A phenylalanine lies on a helical face of the target, a four helix bundle protein from Cyanobacteriota, among aliphatic side chains, a tyrosine and several charged residues. A 64-residue minibinder was modelled against this face and then altered in steps, each made on the best design so far, called the baseline. Nothing was measured in a laboratory: the structures were computed, and every effect was judged from those predictions.

Target sequence, which may be one domain of the protein: MDDSLQQQSFEFALSIVRLYKKLQARQELIISPQLLRSGTRIGLLIEEAFVAPVPQQSKQIDIAKQEARETYYWLRLLQASRLADVDVTPEITQVKQLLHLIAERESPRESSGKSSSKSSSKSLTTGN

Starting binder sequence: MSIRELLRRLERLLEQRQRVIRPIVGSPDDSRGPDVPFLRRLFAVERAIDEAVDAIVEESERSE

Co-folded model of the target and the binder:
Amino acid sequence: MDDSLQQQSFEFALSIVRLYKKLQARQELIISPQLLRSGTRIGLLIEEAFVAPVPQQSKQIDIAKQEARETYYWLRLLQASRLADVDVTPEITQVKQLLHLIAERESPRESSGKSSSKSSSKSLTTGN
Amino acid sequence: MSIRELLRRLERLLEQRQRVIRPIVGSPDDSRGPDVPFLRRLFAVERAIDEAVDAIVEESERSE
């Protein structure tokens, strides 16, 4: 059911560990520890959410979303600062995909249900 | 040790590092700067983190 989110967050953790090692080799010691922590924690939080009682699952997913946003921030900072000669575009693409999947899980009904009924004058044909 | 187990170990080590560092960061008083036992604890956890990172990379490459 949620294999895509679990699988992609696991693969992202591996990508972050490899990126961390590249950054350490290039003497980037300021952002890389933050990136390692936040980036590898996303997948662990996702796994924990899936074994948690249903009422607690949204809390774990929300924390994972916060970690993904933080990871995205660190990656953008690395890219903009040019502190290391490392291309982080793949990791940025991956974390943006994770954020998309997390958002779908948190509120799957909210925008689609309301948007489909909110149609303007010609929306009688666009129930989305 | 599987990559998932290594990632869980890495998470525990990163949490441990935070606990080692947190008392120093939370103390604005300069008179309580790091001491030798603090540095020993920090070096030990940092070394363990590096070893876990290396193991994860090596294991993931062995799977390819």

In the starting model, the binder's first helix laid Ile3, Leu7, Leu10 and Leu14 along a target surface that included Phe10, Ala13, Leu36 and Thr40. Its Arg4 and Arg8 formed salt bridges with target Glu47, and its Glu11 formed one with target Arg41. The second helix covered target Val17 and Tyr20 and offered acidic side chains to target Arg18 and Lys21.

## Step 1: I56M

When the binder carried I56M, its predicted affinity for the target fell sharply. Ile56, on the second helix, had rested against target Val17, and methionine kept that contact, while binder Ile3 and Ser60 gained contacts with target Leu14. The contacts therefore did not explain the loss, although a flexible methionine may have supported this region less well than a compact, branched isoleucine.

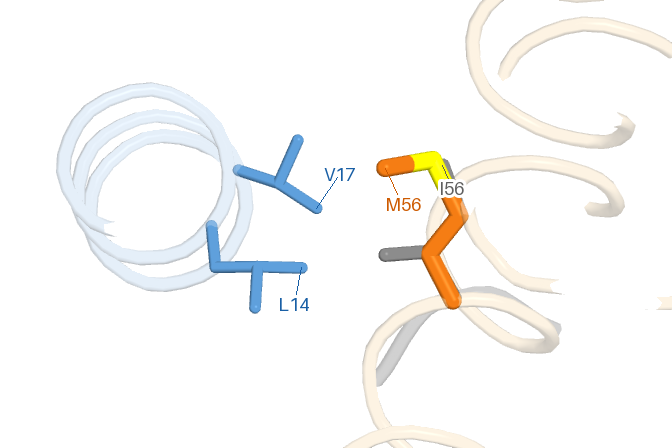
The I56M mutation near target Leu14 and Val17, with the old side chain in gray, the new one in orange and target residues in blue. Only one of the repeated predictions is pictured each time, with dashes for its possible hydrogen bonds; the text goes by what most predictions agree on, which may be fewer bonds.

## Step 2: R8D and E64W

With R8D and E64W swapped in, the design was predicted to be a much weaker binder. Arg8, on the first helix, had formed a salt bridge with target Glu47, whereas the short, acidic aspartate only grazed target Leu44. Position 64, at the binder's tail, made no lasting contact as either residue. The lost charge pair was the likelier cause, but the two mutations were not separated.

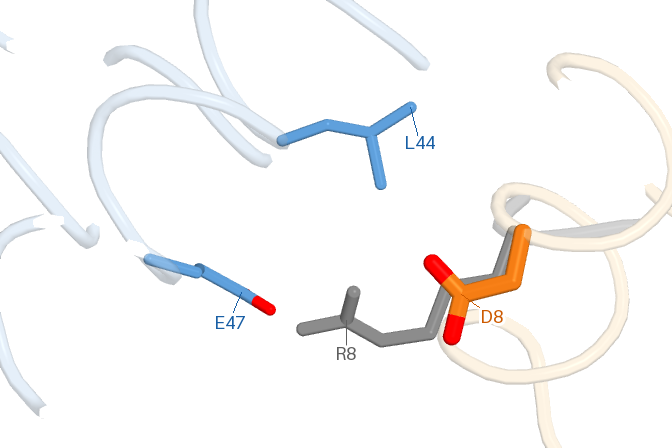
The R8D mutation beside target Leu44 and Glu47.

## Step 3: R4E and V53L

As for R4E with V53L, the modelled binding ended up far worse. Binder residue 4 still touched target Phe10, but its salt bridge with target Glu47 gave way to two negative charges in close proximity. On the second helix, Leu53 met target Val17, Tyr20 and Leu36, just as valine had. Repulsion offered a plausible explanation, though crowding by the larger leucine could also have contributed.

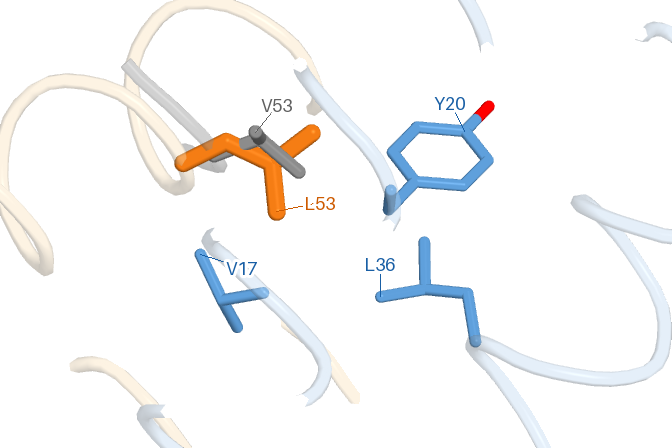
The V53L mutation among target Val17, Tyr20 and Leu36.

## Step 4: E11Q and V53A

Between E11Q with V53A and the baseline, the predicted advantage in binding went to the variant. Binder Glu11 had lain against target Arg41 and Leu44, forming a salt bridge with the arginine. Glutamine gave up the bridge but stayed against both residues, and added hydrogen bonds to target Thr40 and the backbone of target Arg37. Its amide can donate hydrogen bonds, which a carboxylate cannot, and this may have suited the site.

Binder Ala53, meanwhile, retained target Tyr20 but no longer reached Val17 or Leu36. The smaller side chain might have let the helices settle more comfortably, but neither mutation could be credited alone. Both were carried forward into the new baseline.

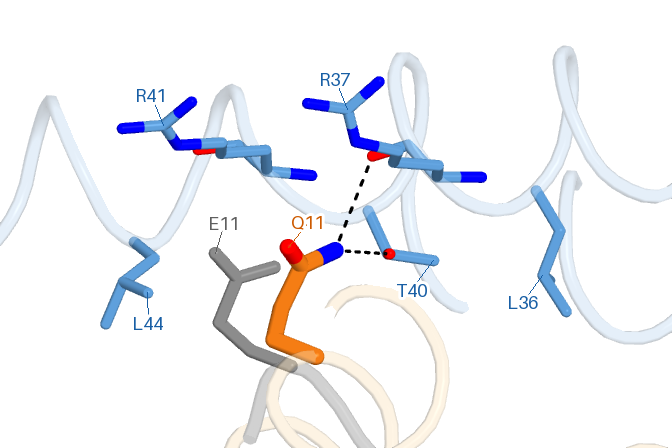
The E11Q mutation with target Leu36, Arg37, Thr40, Arg41 and Leu44.

## Step 5: L10N and R17M

All told, the variant with L10N and R17M was predicted to bind far more weakly. On the baseline's first helix, Leu10 had touched target Leu36 and Arg17 had touched target Pro33. The variant could not be placed reliably on the target, so its contacts were unknown. A polar asparagine would be a poor partner for a leucine, although the change at position 17 may have shared the blame.

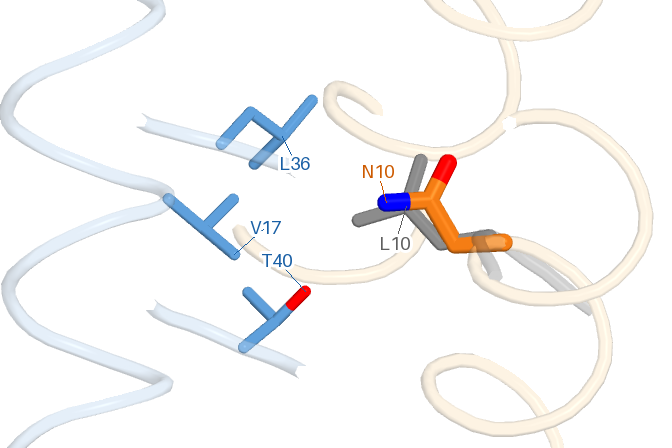
The L10N mutation near target Val17, Leu36 and Thr40.

## Step 6: L14I

In short, L14I meant likely worse binding. Isoleucine touched target Leu36 and Arg37, as the binder's Leu14 had, but on the other helix Val57 lost its contact with target Lys21. Isoleucine branches closer to the backbone than leucine, and that difference in shape may have shifted the way the binder sat.

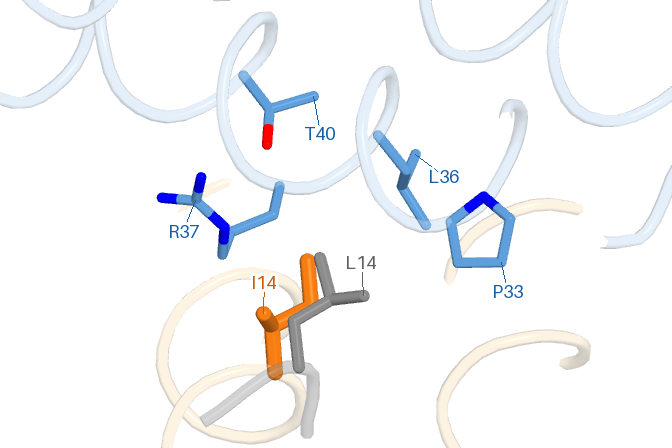
The L14I mutation with target Pro33, Leu36, Arg37 and Thr40.

## Step 7: V57A

Once the binder carried V57A, its computed affinity dropped. In the baseline, Val57 on the second helix lay against target Arg18 and Lys21, while alanine reached only the lysine. Both target residues have long hydrocarbon stems beneath their charges, and a lone methyl group was probably too small to cover them.

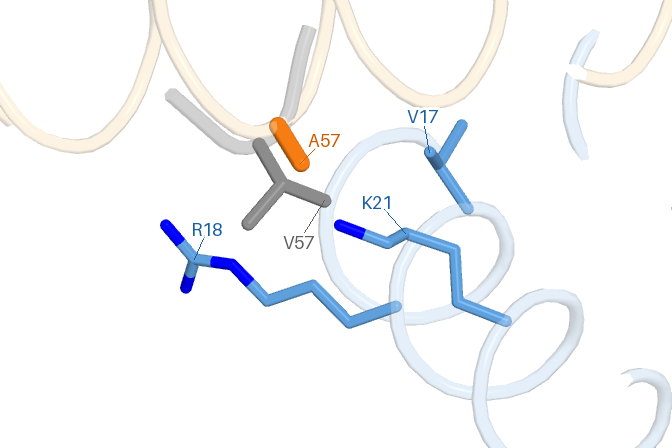
The V57A mutation facing target Val17, Arg18 and Lys21.

## Step 8: E61M

Swapping in E61M gave a weaker binder in the prediction. Glu61, near the end of the second helix, had formed a salt bridge with target Arg18 in the starting design but only brushed it in the baseline. Methionine found no persistent partner. Even a loosely held negative charge may have been useful near that arginine.

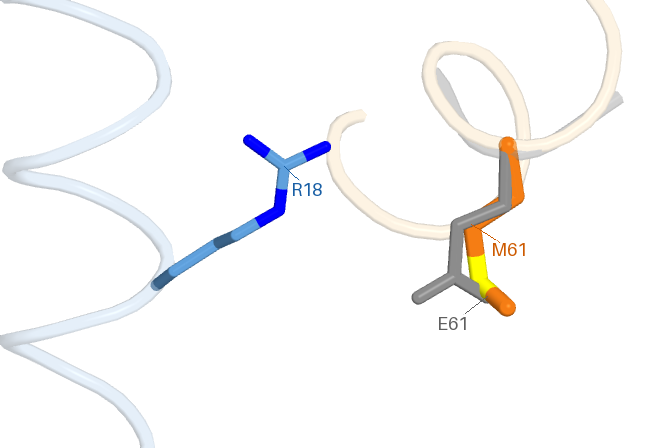
The E61M mutation near target Arg18.

## Step 9: L7Q

In the case of L7Q, the binder was predicted to bind much worse. Leu7, on the first helix, had nestled among target Phe10, Ala13 and Thr40, and with glutamine there the models gave no dependable arrangement of the complex. Burying an amide in such a largely nonpolar patch would cost it its hydrogen bonds to water, which probably accounted for the result.

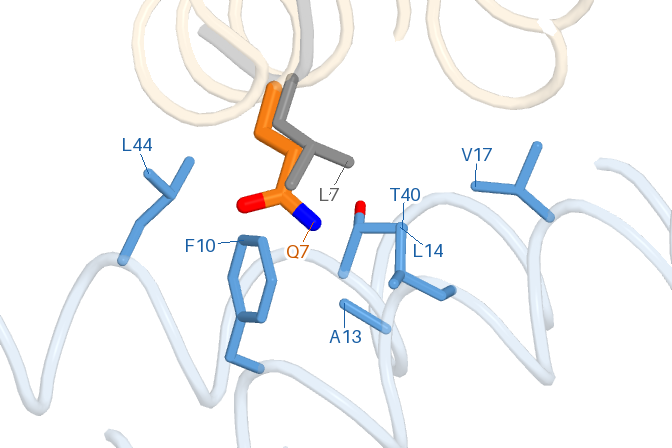
The L7Q mutation amid target Phe10, Ala13, Leu14, Val17, Thr40 and Leu44.

## Step 10: L14I and R17W

Comparing L14I and R17W with the baseline gave a large predicted advantage to the baseline. Binder residue 14 still met target Leu36 and Arg37, and Trp17 touched target Pro33 as arginine had. Because L14I alone had cost less, tryptophan appeared to add a penalty of its own. The retained contacts did not reveal why, though the bulky ring or the lost charge could have mattered.

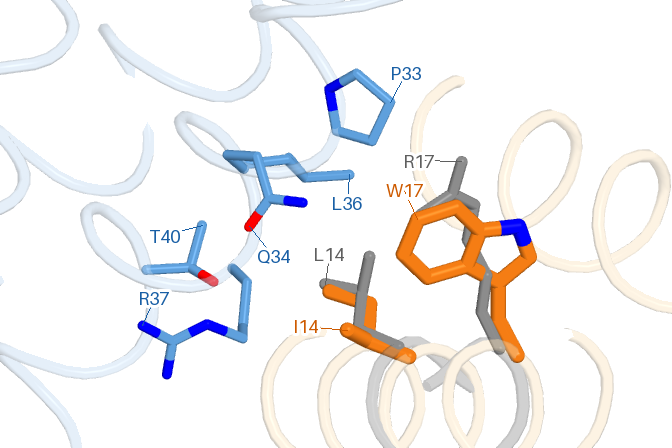
The L14I and R17W mutations with target Pro33, Gln34, Leu36, Arg37 and Thr40.

## Step 11: I3M

On the whole, the I3M variant was expected to bind the target more weakly. Ile3, at the start of the first helix, had touched target Phe10. Methionine kept that contact and extended to target Leu14, but binder Val57 lost touch with target Lys21. The longer reach may have come at the expense of the fit elsewhere.

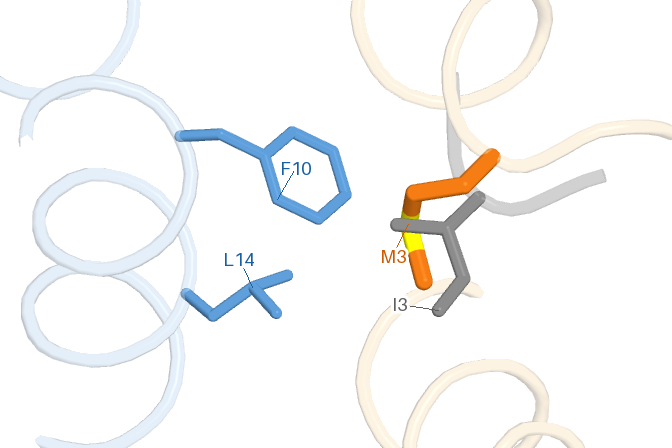
The I3M mutation beside target Phe10 and Leu14.

## Step 12: V57L

The verdict on V57L was likely better binding. Where binder Val57 had touched target Arg18 and Lys21, leucine lay against Val17 and Arg18, and binder Asp50 gained a salt bridge with Lys21. Together with the loss seen for alanine, this suggested that the position rewarded a hydrophobic side chain long enough to reach target Val17, perhaps leaving the lysine freer to pair with an acid. V57L was carried forward, and this design became the baseline.

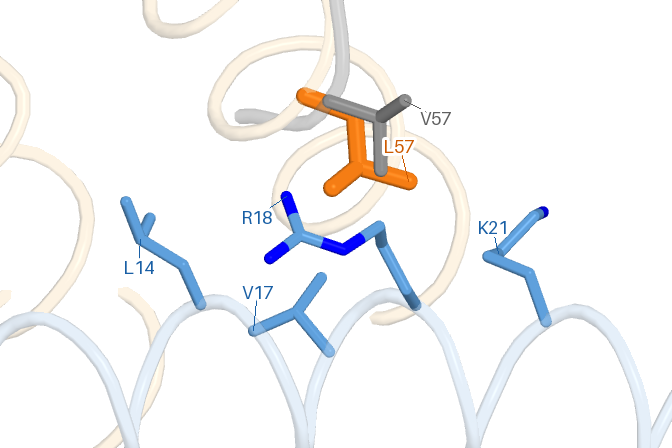
The V57L mutation facing target Leu14, Val17, Arg18 and Lys21.

## Step 13: P37K

With the binder carrying P37K, its predicted affinity held about steady. Position 37 lay on the second helix, away from the interface, and neither proline nor lysine engaged the target consistently. The added charge presumably had nothing to act on, and the baseline stood.

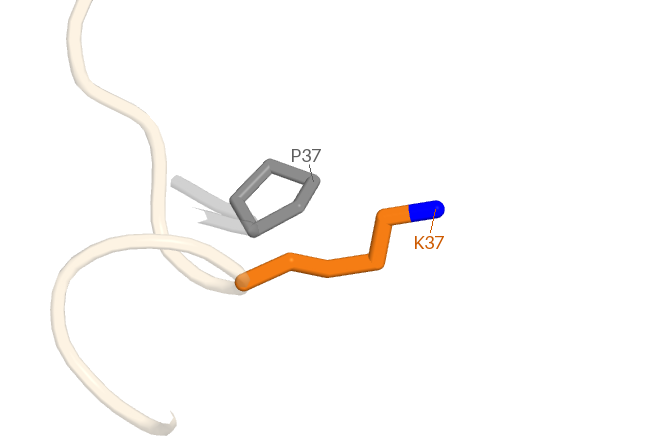
The P37K mutation, with no target residue close enough to be drawn.

## Step 14: L7F and D50S

Substituting L7F and D50S left a design predicted to bind much like the baseline. Binder Phe7 retained the leucine's contacts with target Phe10, Ala13, Thr40 and Leu44 and extended to Leu14 and Val17. Binder Ser50 replaced the salt bridge to target Lys21 with a hydrogen bond. Elsewhere, binder Leu10 gained target Thr40, while binder Ile56 lost target Val17. The nonpolar patch apparently had room for an aromatic ring, but the wider contact brought no net benefit, and neither mutation was kept.

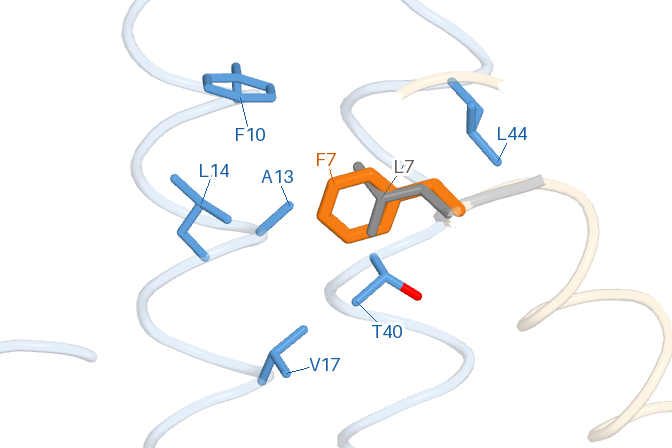
The L7F mutation amid target Phe10, Ala13, Leu14, Val17, Thr40 and Leu44.

## Step 15: R8F and L14K

As for R8F with L14K, predicted binding became far worse. In the baseline, binder Arg8 lay against target Leu44, and binder Leu14 against target Leu36 and Arg37. The variant had no trustworthy docked position. Lysine would have brought a positive charge beside a leucine and an arginine, while phenylalanine removed one from the vicinity of target Glu47, so either mutation could have been responsible.

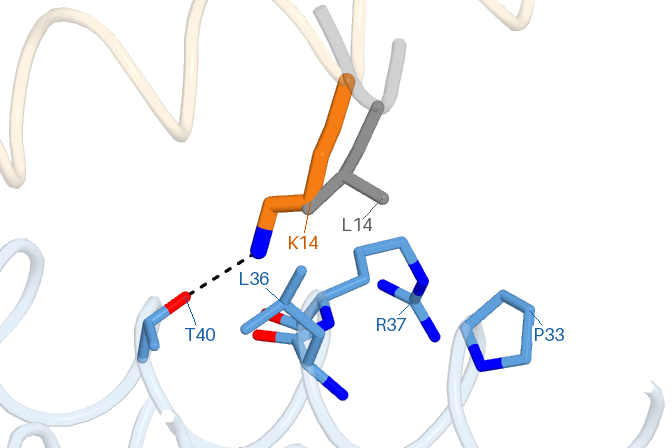
The L14K mutation with target Pro33, Leu36, Arg37 and Thr40.

## Step 16: D50S

D50S alone against the baseline was a tie in predicted binding, and the mutation was not retained. On the second helix, serine again made a hydrogen bond to target Lys21 in place of the aspartate's salt bridge. A neutral polar partner seemed sufficient here. The result also implied that L7F had been roughly neutral in step 14, with no large effect hidden by D50S.

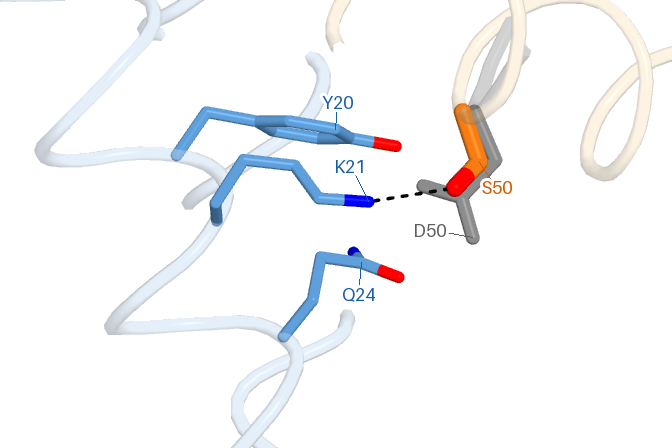
The D50S mutation near target Tyr20, Lys21 and Gln24.

## Step 17: E59K

Overall, the E59K variant bound the target about the same in the prediction. Although its neighbours on the second helix reached the interface, residue 59 made no sustained contact as glutamate or lysine. Its charge probably faced solvent, and the baseline was left unchanged.

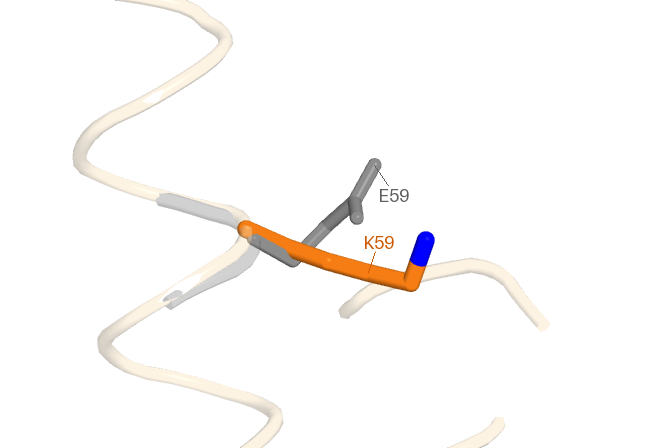
The E59K mutation, with no target residue near enough to be drawn.

## Step 18: D29P

Put briefly, D29P meant likely no change in binding. Position 29 lay in the binder's connecting loop, where neither residue held on to the target. Proline restricts the backbone, but any such effect evidently mattered little to the modelled interface, and the mutation was not adopted.

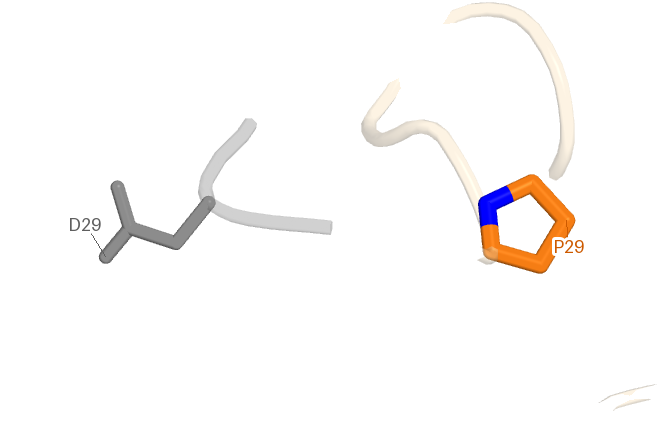
The D29P mutation, with the old binder laid onto the new pose and no target residue close enough to be drawn.

## The resulting design and its site

The best design overall was that of step 12, carrying E11Q, V53A and V57L. Its interface was modelled with confidence, and it was predicted to bind far better than the starting design.

Final binder sequence: MSIRELLRRLQRLLEQRQRVIRPIVGSPDDSRGPDVPFLRRLFAVERAIDEAADAILEESERSE

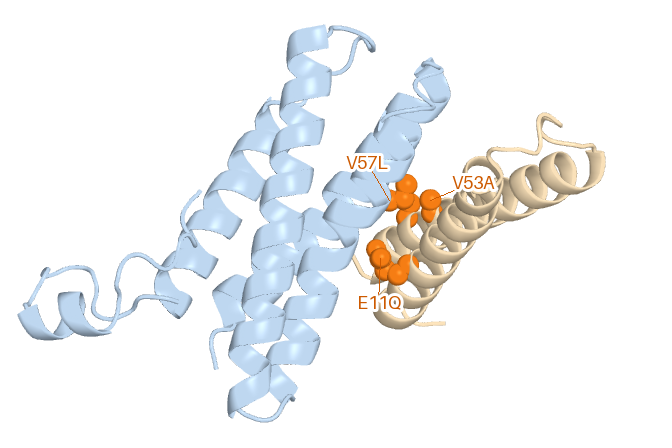
The whole final complex, with the target in pale blue, the binder in pale orange and the side chains that differ from the start as orange spheres.

The predictions favored a hydrophobic stripe along the binder's first helix, with shape mattering as well as polarity. Position 7 needed a nonpolar side chain against target Phe10, Ala13 and Thr40, with leucine or phenylalanine accepted and glutamine strongly disfavored. Isoleucine was preferred to methionine at position 3, and leucine to isoleucine at position 14. Leu10 against target Leu36 and the arginines at positions 4, 8 and 17 were best left in place, although they were changed only in pairs of mutations. Gln11, hydrogen bonded to target Thr40 and the Arg37 backbone, was favored in combination with a small Ala53 against target Tyr20.

On the second helix, the predictions favored Ile56 and Leu57 over target Val17, a polar partner at position 50 for target Lys21, and glutamate at position 61 near target Arg18. The substitutions at binder positions 29, 37 and 59 made little difference. The features to avoid, on this computed evidence, were acidic residues facing target Glu47, polar or charged residues in the hydrophobic stripe, too small a side chain at position 57, and methionine in place of the interface isoleucines, even where it added contacts.